A phenylalanine on a strand of the target, a DUF600 family protein from unclassified Betaproteobacteria, sits at the centre of this site. Neighbouring helices add hydrophobic side chains, and charged and polar residues line the rim. The binder is a nanobody, numbered sequentially rather than by an antibody scheme. Every structure and binding outcome here is computed, with nothing measured.

Target sequence: MQGAAAEADSAGVKAIEAIFACVAQGLPEGWQRAWVVVTEMSGTGKERTFEGRFTLSLEAAGDKRWDFVPCNARSVAEGVYGLNDFLEPEKRNWKVATLLFTPNGRFELKYDYTR

Starting nanobody: QVQLQESGGGLVQAGGSLRLSCAASGRTSSIFNTGWYRQAPGKERELVATIFSNGQASYADSVRGRFTIARDNAKNTVYLQMNSLNPEDTAVYYCNAIIVRRGSFGSENYWGQGTQVTVSS

Co-folded model of the target and the binder:
Amino acid sequence: MQGAAAEADSAGVKAIEAIFACVAQGLPEGWQRAWVVVTEMSGTGKERTFEGRFTLSLEAAGDKRWDFVPCNARSVAEGVYGLNDFLEPEKRNWKVATLLFTPNGRFELKYDYTR
Amino acid sequence: QVQLQESGGGLVQAGGSLRLSCAASGRTSSIFNTGWYRQAPGKERELVATIFSNGQASYADSVRGRFTIARDNAKNTVYLQMNSLNPEDTAVYYCNAIIVRRGSFGSENYWGQGTQVTVSS
């Protein structure tokens, strides 16, 4: 791997690590799934705003969900928005971002462009 | 584009020790975490231990205090030191890496082929 590619990889890894570290501080023992949902709230003019919602499940199926509070809700939402730096420019205009974590550190990230 | 090669499994008496190794190659700079799983005959695969790129580790309750996961970044290798083994630890042990994918930004899993650990009483 070239140095520039390795640096880009490292930046992406660090970004996800920062988000997970904060999310994990709000999770109870035995958690199985944790969702971070960041929704673009309408913003006019100079500033778009985003709202974060944080839910968890104690079951692998994820059917029952509860709200939780990460270490800092605003920092998590800003962190998720900052992941746009790793998207192609034409993919950055999403309306909802959903980031799912599991205890093994696996994550999934989905973007919705309509509401 | 990560390949994982496990080694270090074998037959050991109860109370003994083994060290498993998971050597990673390819685009290793994109690894978010590395973990060890195990699957005993007739059972579902279970998480044993994980280590994140920042060095933090976590363990299943059944192995806490007996197993230690560690990483050698220079060799792109993750180790599982298994002490005080008992017959219940008998299983195929698998290495797993979770990769941060770029472009569409997401994660991918890569698995090794597994190494057998057998603990005799």
């Amino acid at each position: 791997m070239q140095g520039a590619a390795a640096e880009a990889d490292s930046a992406g890894v660090k970004a996800i690590e920062a988000i997970f570290a904060c999310v994990a501080q709000g999770l109870p023992e035995g958690w199985q799934r944790a969702w971070v949902v960041v929704t673009e709230m309408s913003g006019t003019g100079k500033e778009r705003t985003f709202e974060g919602r944080f839910t968890l499940s104690l079951e692998a199926a994820g059917d029952k969900r509860w709200d939780f509070v990460p270490c800092n809700a605003r920092s998590v939402a800003e962190g998720v928005y900052g992941l746009n730096d790793f998207l192609e420019p034409e993919k950055r205009n999403w309306k909802v971002a959903t980031l799912l974590f599991t205890p093994n550190g696996r994550f999934e990230l989905k973007y919705d462009y309509t509401r | 584009q990560v390949q994982l090669q496990e080694s270090g499994g074998g037959l050991v008496q109860a109370g003994g020790s083994l060290r498993l190794s998971c050597a990673a190659s390819g685009r290793t700079s994109s690894i978010f975490n590395t973990g060890w799983y195990r699957q005993a005959p007739g059972k579902e695969r279970e998480l044993v231990a994980t280590i994140f790129s920042n060095g933090q580790a976590s363990y299943a309750d059944s192995v806490r205090g007996r197993f230690t996961i560690a990483r050698d970044n220079a060799k792109n290798t993750v180790y599982l030191q298994m002490n005080s083994l008992n017959p219940e630890d008998t299983a195929v042990y698998y290495c797993n890496a979770i990769i941060v994918r770029r472009g569409s930004f997401g994660s991918e899993n890569y698995w090794g082929q597994g190494t057998q650990v057998t603990v005799s009483s």

At the start, the binder's Phe32, Val100 and Ser107 surround that phenylalanine, target Phe107, while binder Phe105 covers the adjoining hydrophobic surface. On the target's rim, Asp9 meets CDR1, Glu17 meets CDR2, and Asn104 reaches the framework.

The I98H mutation in CDR3 lowers predicted affinity. Ile98 rests against target Gly105 and Arg106, and the mutant cannot be placed reliably on the target. A polar ring may suit this spot less well than an aliphatic side chain. The starting design remains the template, the best design so far.

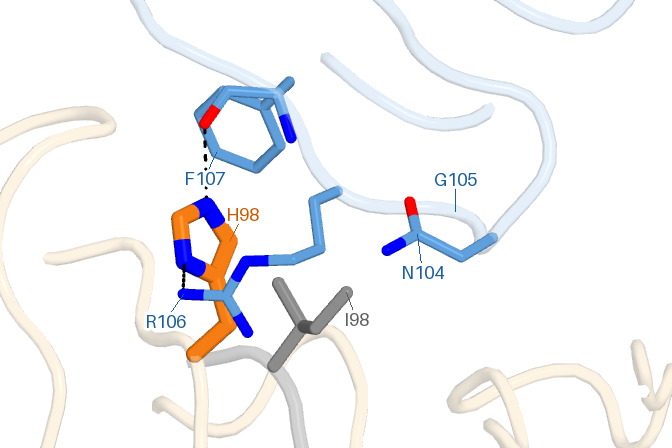
I98H near target Asn104, Gly105, Arg106 and Phe107, with the old side chain gray, the new one orange and target residues blue. The close-ups each come from a single predicted structure, whose polar contacts are dashed; only those that persist from model to model count as bonds in the text.

With G103K in CDR3, predicted affinity is much higher. Gly103 only grazes target Phe86, Leu87 and Glu88, and the lysine finds no lasting partner. The gains lie elsewhere: binder Phe32, Arg102 and Phe105 now touch target Phe20, Phe86 and Phe107, respectively. Replacing a flexible glycine may settle the loop into a better shape. This mutant becomes the template.

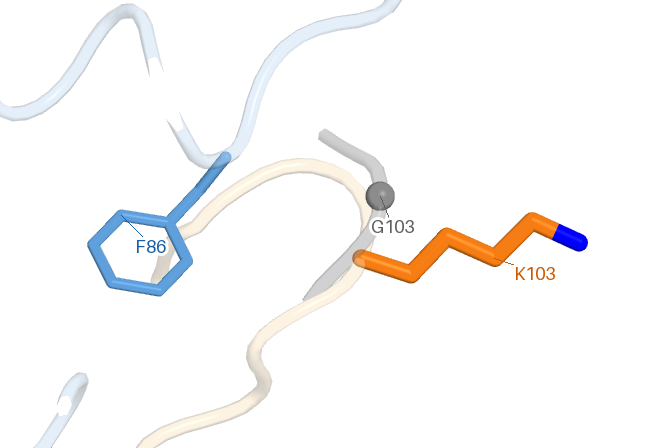
G103K beside target Phe86.

N109E, also in CDR3, raises predicted affinity. Asn109 already lies against target Arg106, and glutamate keeps that contact while adding a salt bridge. The charge pairing appears to outweigh the loss of a hydrogen bond from binder Asn33 to the backbone of target Asn104. The mutation is carried forward.

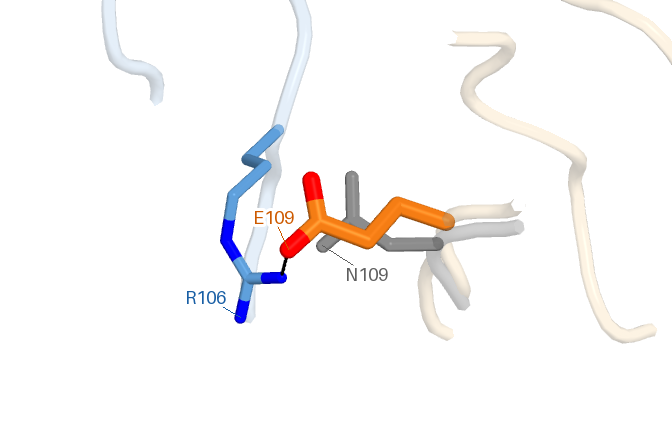
N109E beside target Arg106.

For I31A in CDR1, predicted affinity is much lower, and the template keeps isoleucine. Ile31 merely brushes target Val13, yet the mutant has no dependable binding pose. Direct contacts do not explain so large a drop; the side chain may help shape CDR1.

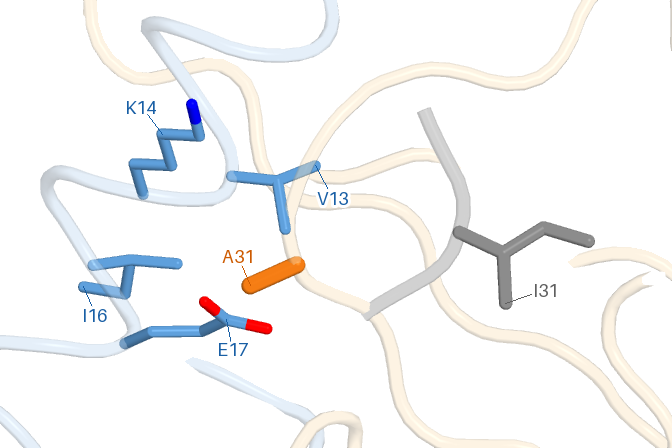
I31A, laid onto the template's pose, near target Val13, Lys14, Ile16 and Glu17.

S29T in CDR1 leaves predicted affinity about the same and is not kept. Both side chains sit against target Ala6 and hydrogen bond to Asp9. The hydroxyl is preserved, and the extra methyl seems to add nothing.

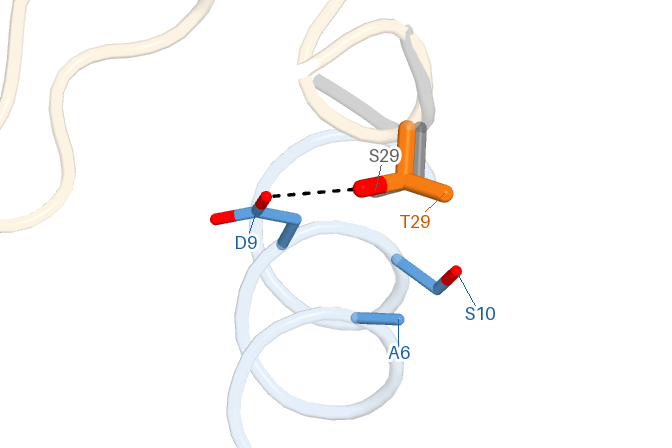
S29T near target Ala6, Asp9 and Ser10.

S53T in CDR2 makes little difference to predicted affinity, so serine stays. Threonine retains the hydrogen bond to target Glu17, which suggests that either hydroxyl serves. Binder Asn54 gains packing against that glutamate, while binder Phe32 loses touch with target Phe20.

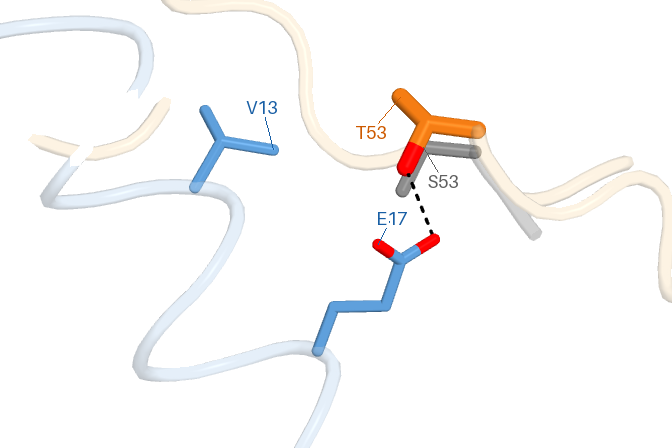
S53T near target Val13 and Glu17.

The CDR1 mutant F32L roughly matches the template in predicted affinity and does not replace it. Phe32 contacts target Ile16, Glu17, Phe20, Gly105 and Phe107, and leucine gives up Phe20 and Gly105. Binder Ser29, Ser53 and Asn54 gain contacts with the acidic rim, perhaps compensating, although Arg102 leaves target Phe86. An aromatic ring does not appear essential here.

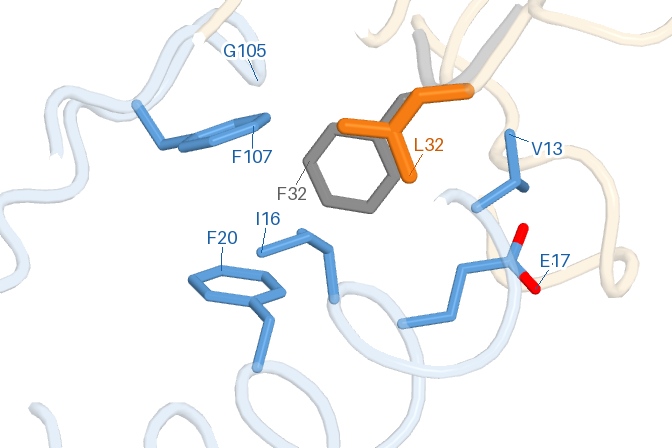
F32L among target Ile16, Glu17, Phe20, Gly105 and Phe107.

V100Y in CDR3 sends predicted affinity far lower, and valine is retained. Tyrosine touches the same target residues as valine: Gly12, Val13 and Phe107. However, binder Phe105 shifts from target Gly12 and Ile16 toward Leu87, and binder Phe32 loses target Phe20. The larger ring probably crowds its neighbours out of position.

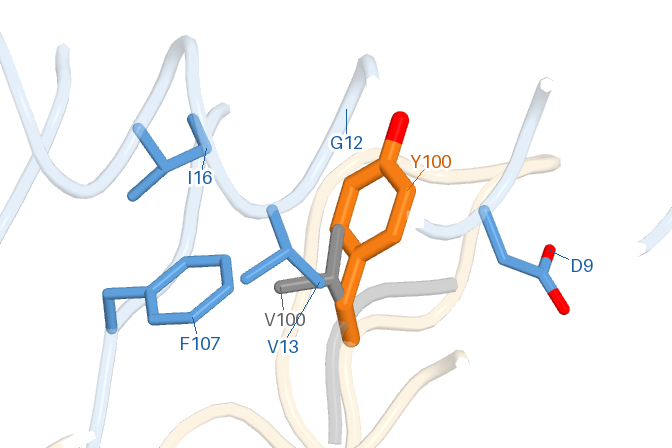
V100Y among target Asp9, Gly12, Val13, Ile16 and Phe107.

With F32M, predicted affinity is lower, and the template stands. Methionine trades target Phe20 for Val13 and keeps the position's other contacts, while binder Ser29 gains packing against target Asp9. Losing Phe20 is not a sufficient explanation, since leucine loses it without penalty. Methionine's greater flexibility may be the cost.

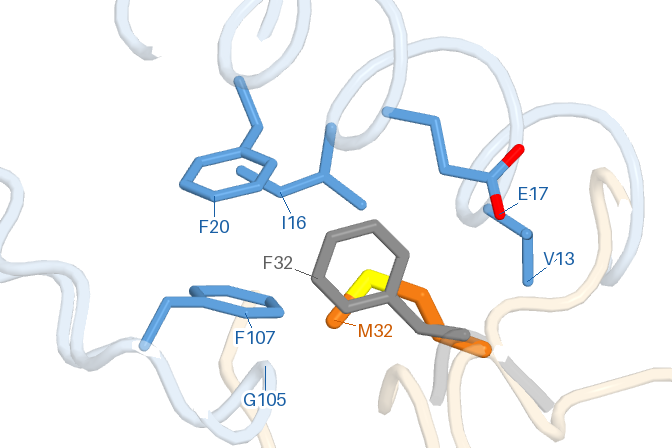
F32M among target Val13, Ile16, Glu17, Phe20 and Phe107.

I31T gives lower predicted affinity and is set aside. Threonine, like isoleucine, only skims target Val13, so the contacts offer no explanation. Together with the alanine mutant, this suggests that hydrophobic bulk here supports the binder's own loop.

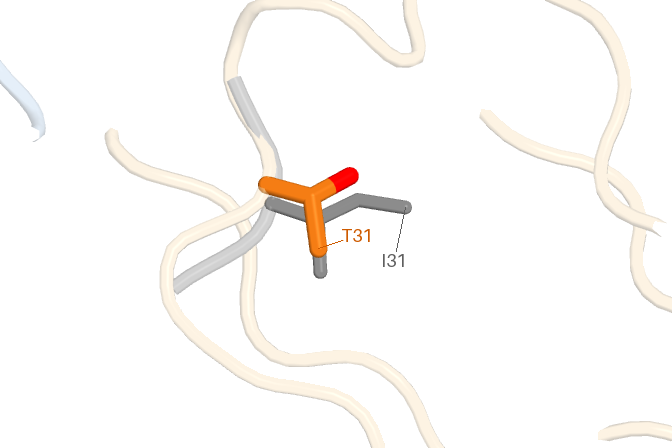
I31T, with no target residue close enough to be drawn.

Combining V100A with the reversion E109N makes predicted affinity much lower, and neither is kept. In the template, Val100 fits against target Gly12, Val13 and Phe107, and Glu109 pairs with target Arg106. The mutant yields no trustworthy pose. Reduced packing and the missing charge could both contribute, though their shares cannot be separated.

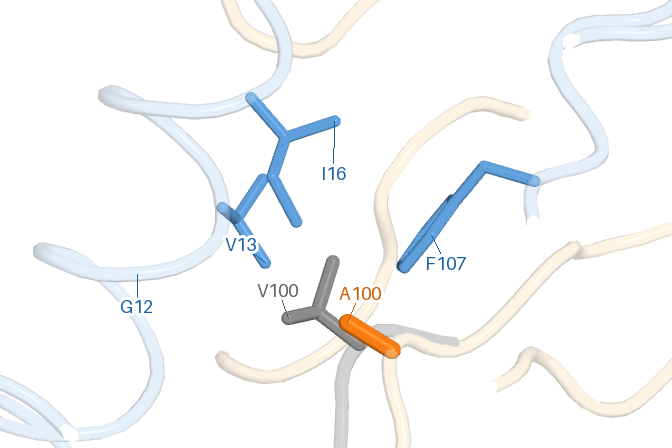
V100A near target Gly12, Val13, Ile16 and Phe107.

The double mutant V100L and F105H has lower predicted affinity and is dropped. Leucine preserves valine's contacts. Histidine keeps target Phe86 and Leu109 but leaves Gly12, Ile16, Leu83 and Phe107, instead meeting Leu87 and Tyr111 and forming a backbone hydrogen bond with Leu109. Binder Arg102 also loses target Phe86. The polar ring may suit the hydrophobic patch poorly, but leucine could share responsibility.

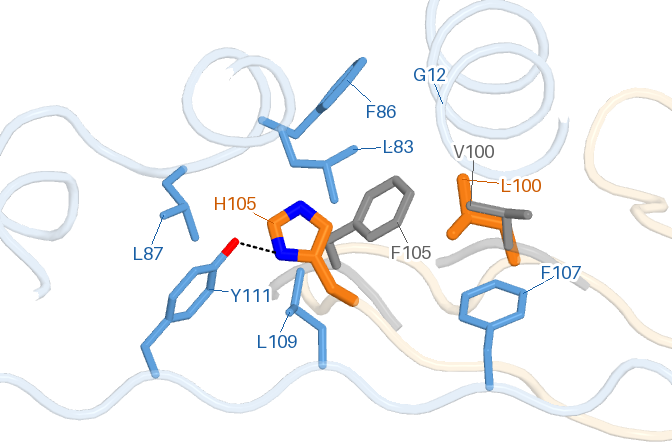
F105H and V100L near target Gly12, Leu83, Phe86, Phe107, Leu109 and Tyr111.

When F105V is paired with G106K, predicted affinity is far lower, leaving the template unchanged. Valine loses all of phenylalanine's packing and makes only a backbone hydrogen bond with target Leu109. Lys106 lies against target Glu108, whereas glycine scarcely reached target Phe107. The uncovered hydrophobic patch is a likely cause, although replacing this glycine may also distort CDR3.

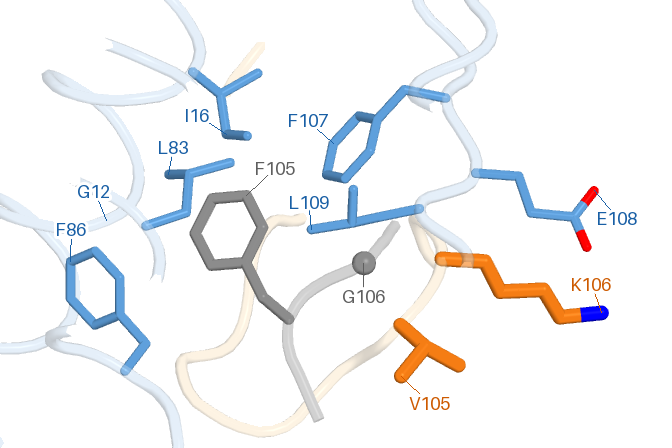
F105V and G106K near target Ile16, Leu83, Phe86, Phe107, Glu108 and Leu109.

After S30A in CDR1, predicted affinity is essentially unchanged, and the template retains serine. Alanine rests against target Asp9 just as serine does, so this hydroxyl seems dispensable.

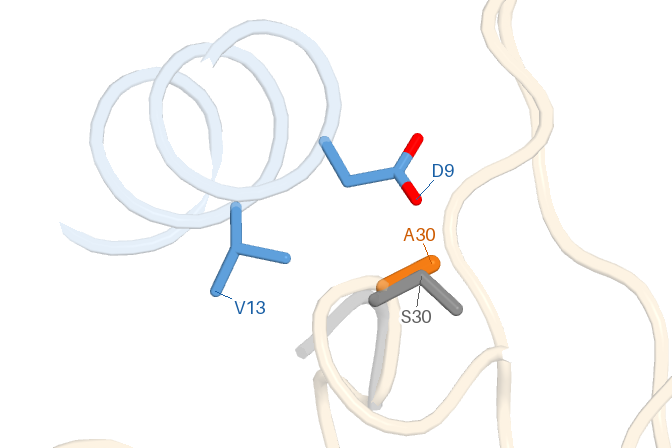
S30A near target Asp9 and Val13.

N33S in CDR1 and T50S in CDR2 together give higher predicted affinity. Asn33 leans on target Gly105, whereas Ser33 hydrogen bonds to the backbone of target Asn104. Position 50 makes only glancing contact before and after. Binder Phe52 and Ile98 now reach target Asn104, and Asn54 gains packing against target Glu17. Smaller side chains may let the target loop settle closer, though neither mutation is tested alone. Both enter the template.

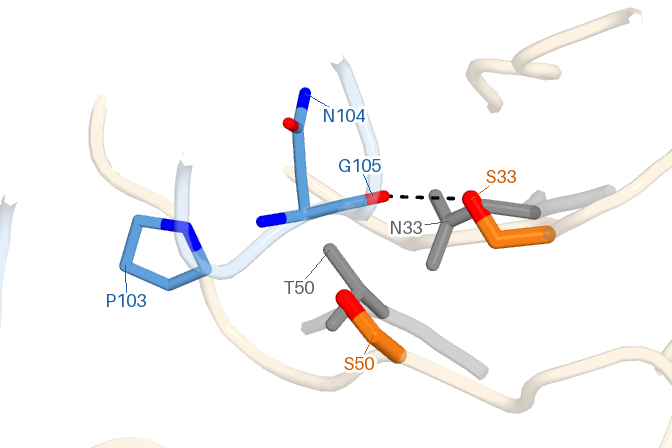
N33S and T50S beside target Pro103, Asn104 and Gly105.

E109L lowers predicted affinity sharply, so glutamate stays. In this template, Glu109 forms a salt bridge with target Arg106 and a hydrogen bond with Asn104. Leucine still touches the arginine but can make neither bond, and binder Phe52 and Ile98 lose target Asn104. A new hydrogen bond from binder Ser50 to the backbone of target Pro103 evidently does not compensate.

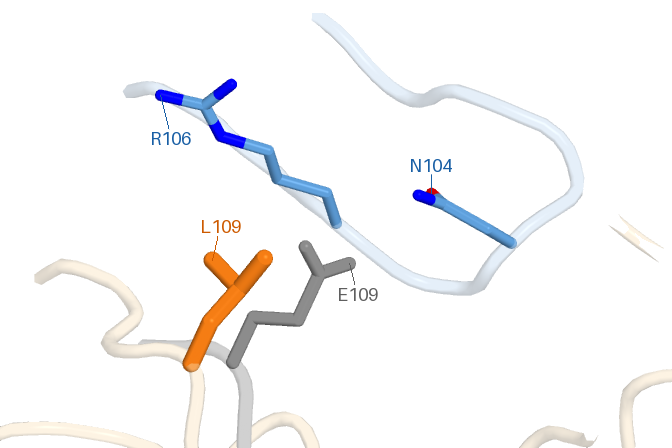
E109L beside target Asn104 and Arg106.

For the reversion K103G combined with F105K, predicted affinity is much lower, and neither is adopted. Lys105 abandons target Ile16, Leu83, Phe86 and Phe107, lying along Leu109 and Tyr111 with a backbone hydrogen bond to the former. A charged side chain presumably avoids the hydrophobic patch. Gly103 grazes target Phe86 where lysine had no stable contact, and binder Arg102 loses target Ala8 and Phe86, so a looser loop may contribute too.

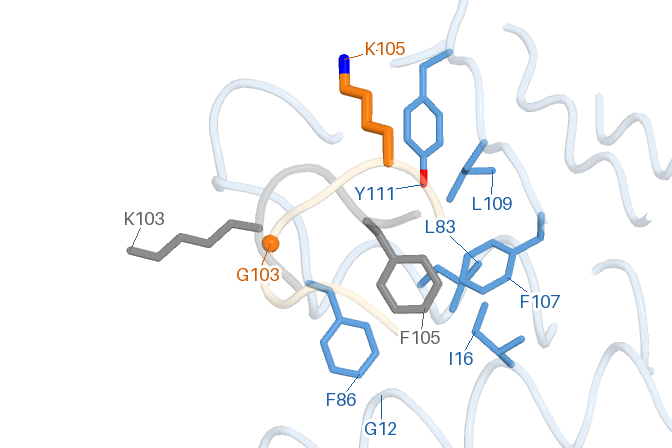
F105K and K103G near target Ile16, Leu83, Phe86, Phe107, Leu109 and Tyr111.

The best design carries N33S, T50S, G103K and N109E. Its predicted affinity is much higher than the starting nanobody's, and its interface is modelled with confidence.

Final nanobody: QVQLQESGGGLVQAGGSLRLSCAASGRTSSIFSTGWYRQAPGKERELVASIFSNGQASYADSVRGRFTIARDNAKNTVYLQMNSLNPEDTAVYYCNAIIVRRKSFGSEEYWGQGTQVTVSS

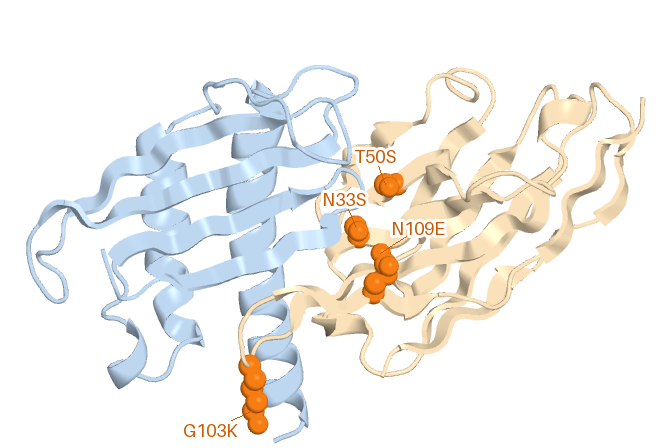
The final complex, with the target pale blue, the binder pale orange and side chains that differ from the start as orange spheres.

The predictions favor a binder that fits closely over the hydrophobic surface around target Ile16, Phe86 and Phe107. On the binder, that means phenylalanine at 105, compact valine at 100, isoleucine at 98, and phenylalanine or leucine at 32. At the rim, they favor glutamate at 109 facing target Arg106, and serines at 33 and 50 together beside target Asn104. Binder Arg27, Ser29 and Arg102 supply polar partners for target Asp9, as Ser53 and Asn54 do for target Glu17, though conservative changes near these acids bring no predicted gain. Binder positions with little direct contact matter too, with isoleucine preferred at 31 and lysine over glycine at 103.

The predictions argue against tyrosine at binder position 100, histidine at 98, methionine at 32, smaller residues at 31 and loss of the charge at 109. Small, polar or charged replacements for Phe105 also look unfavorable, although each is seen only alongside another mutation.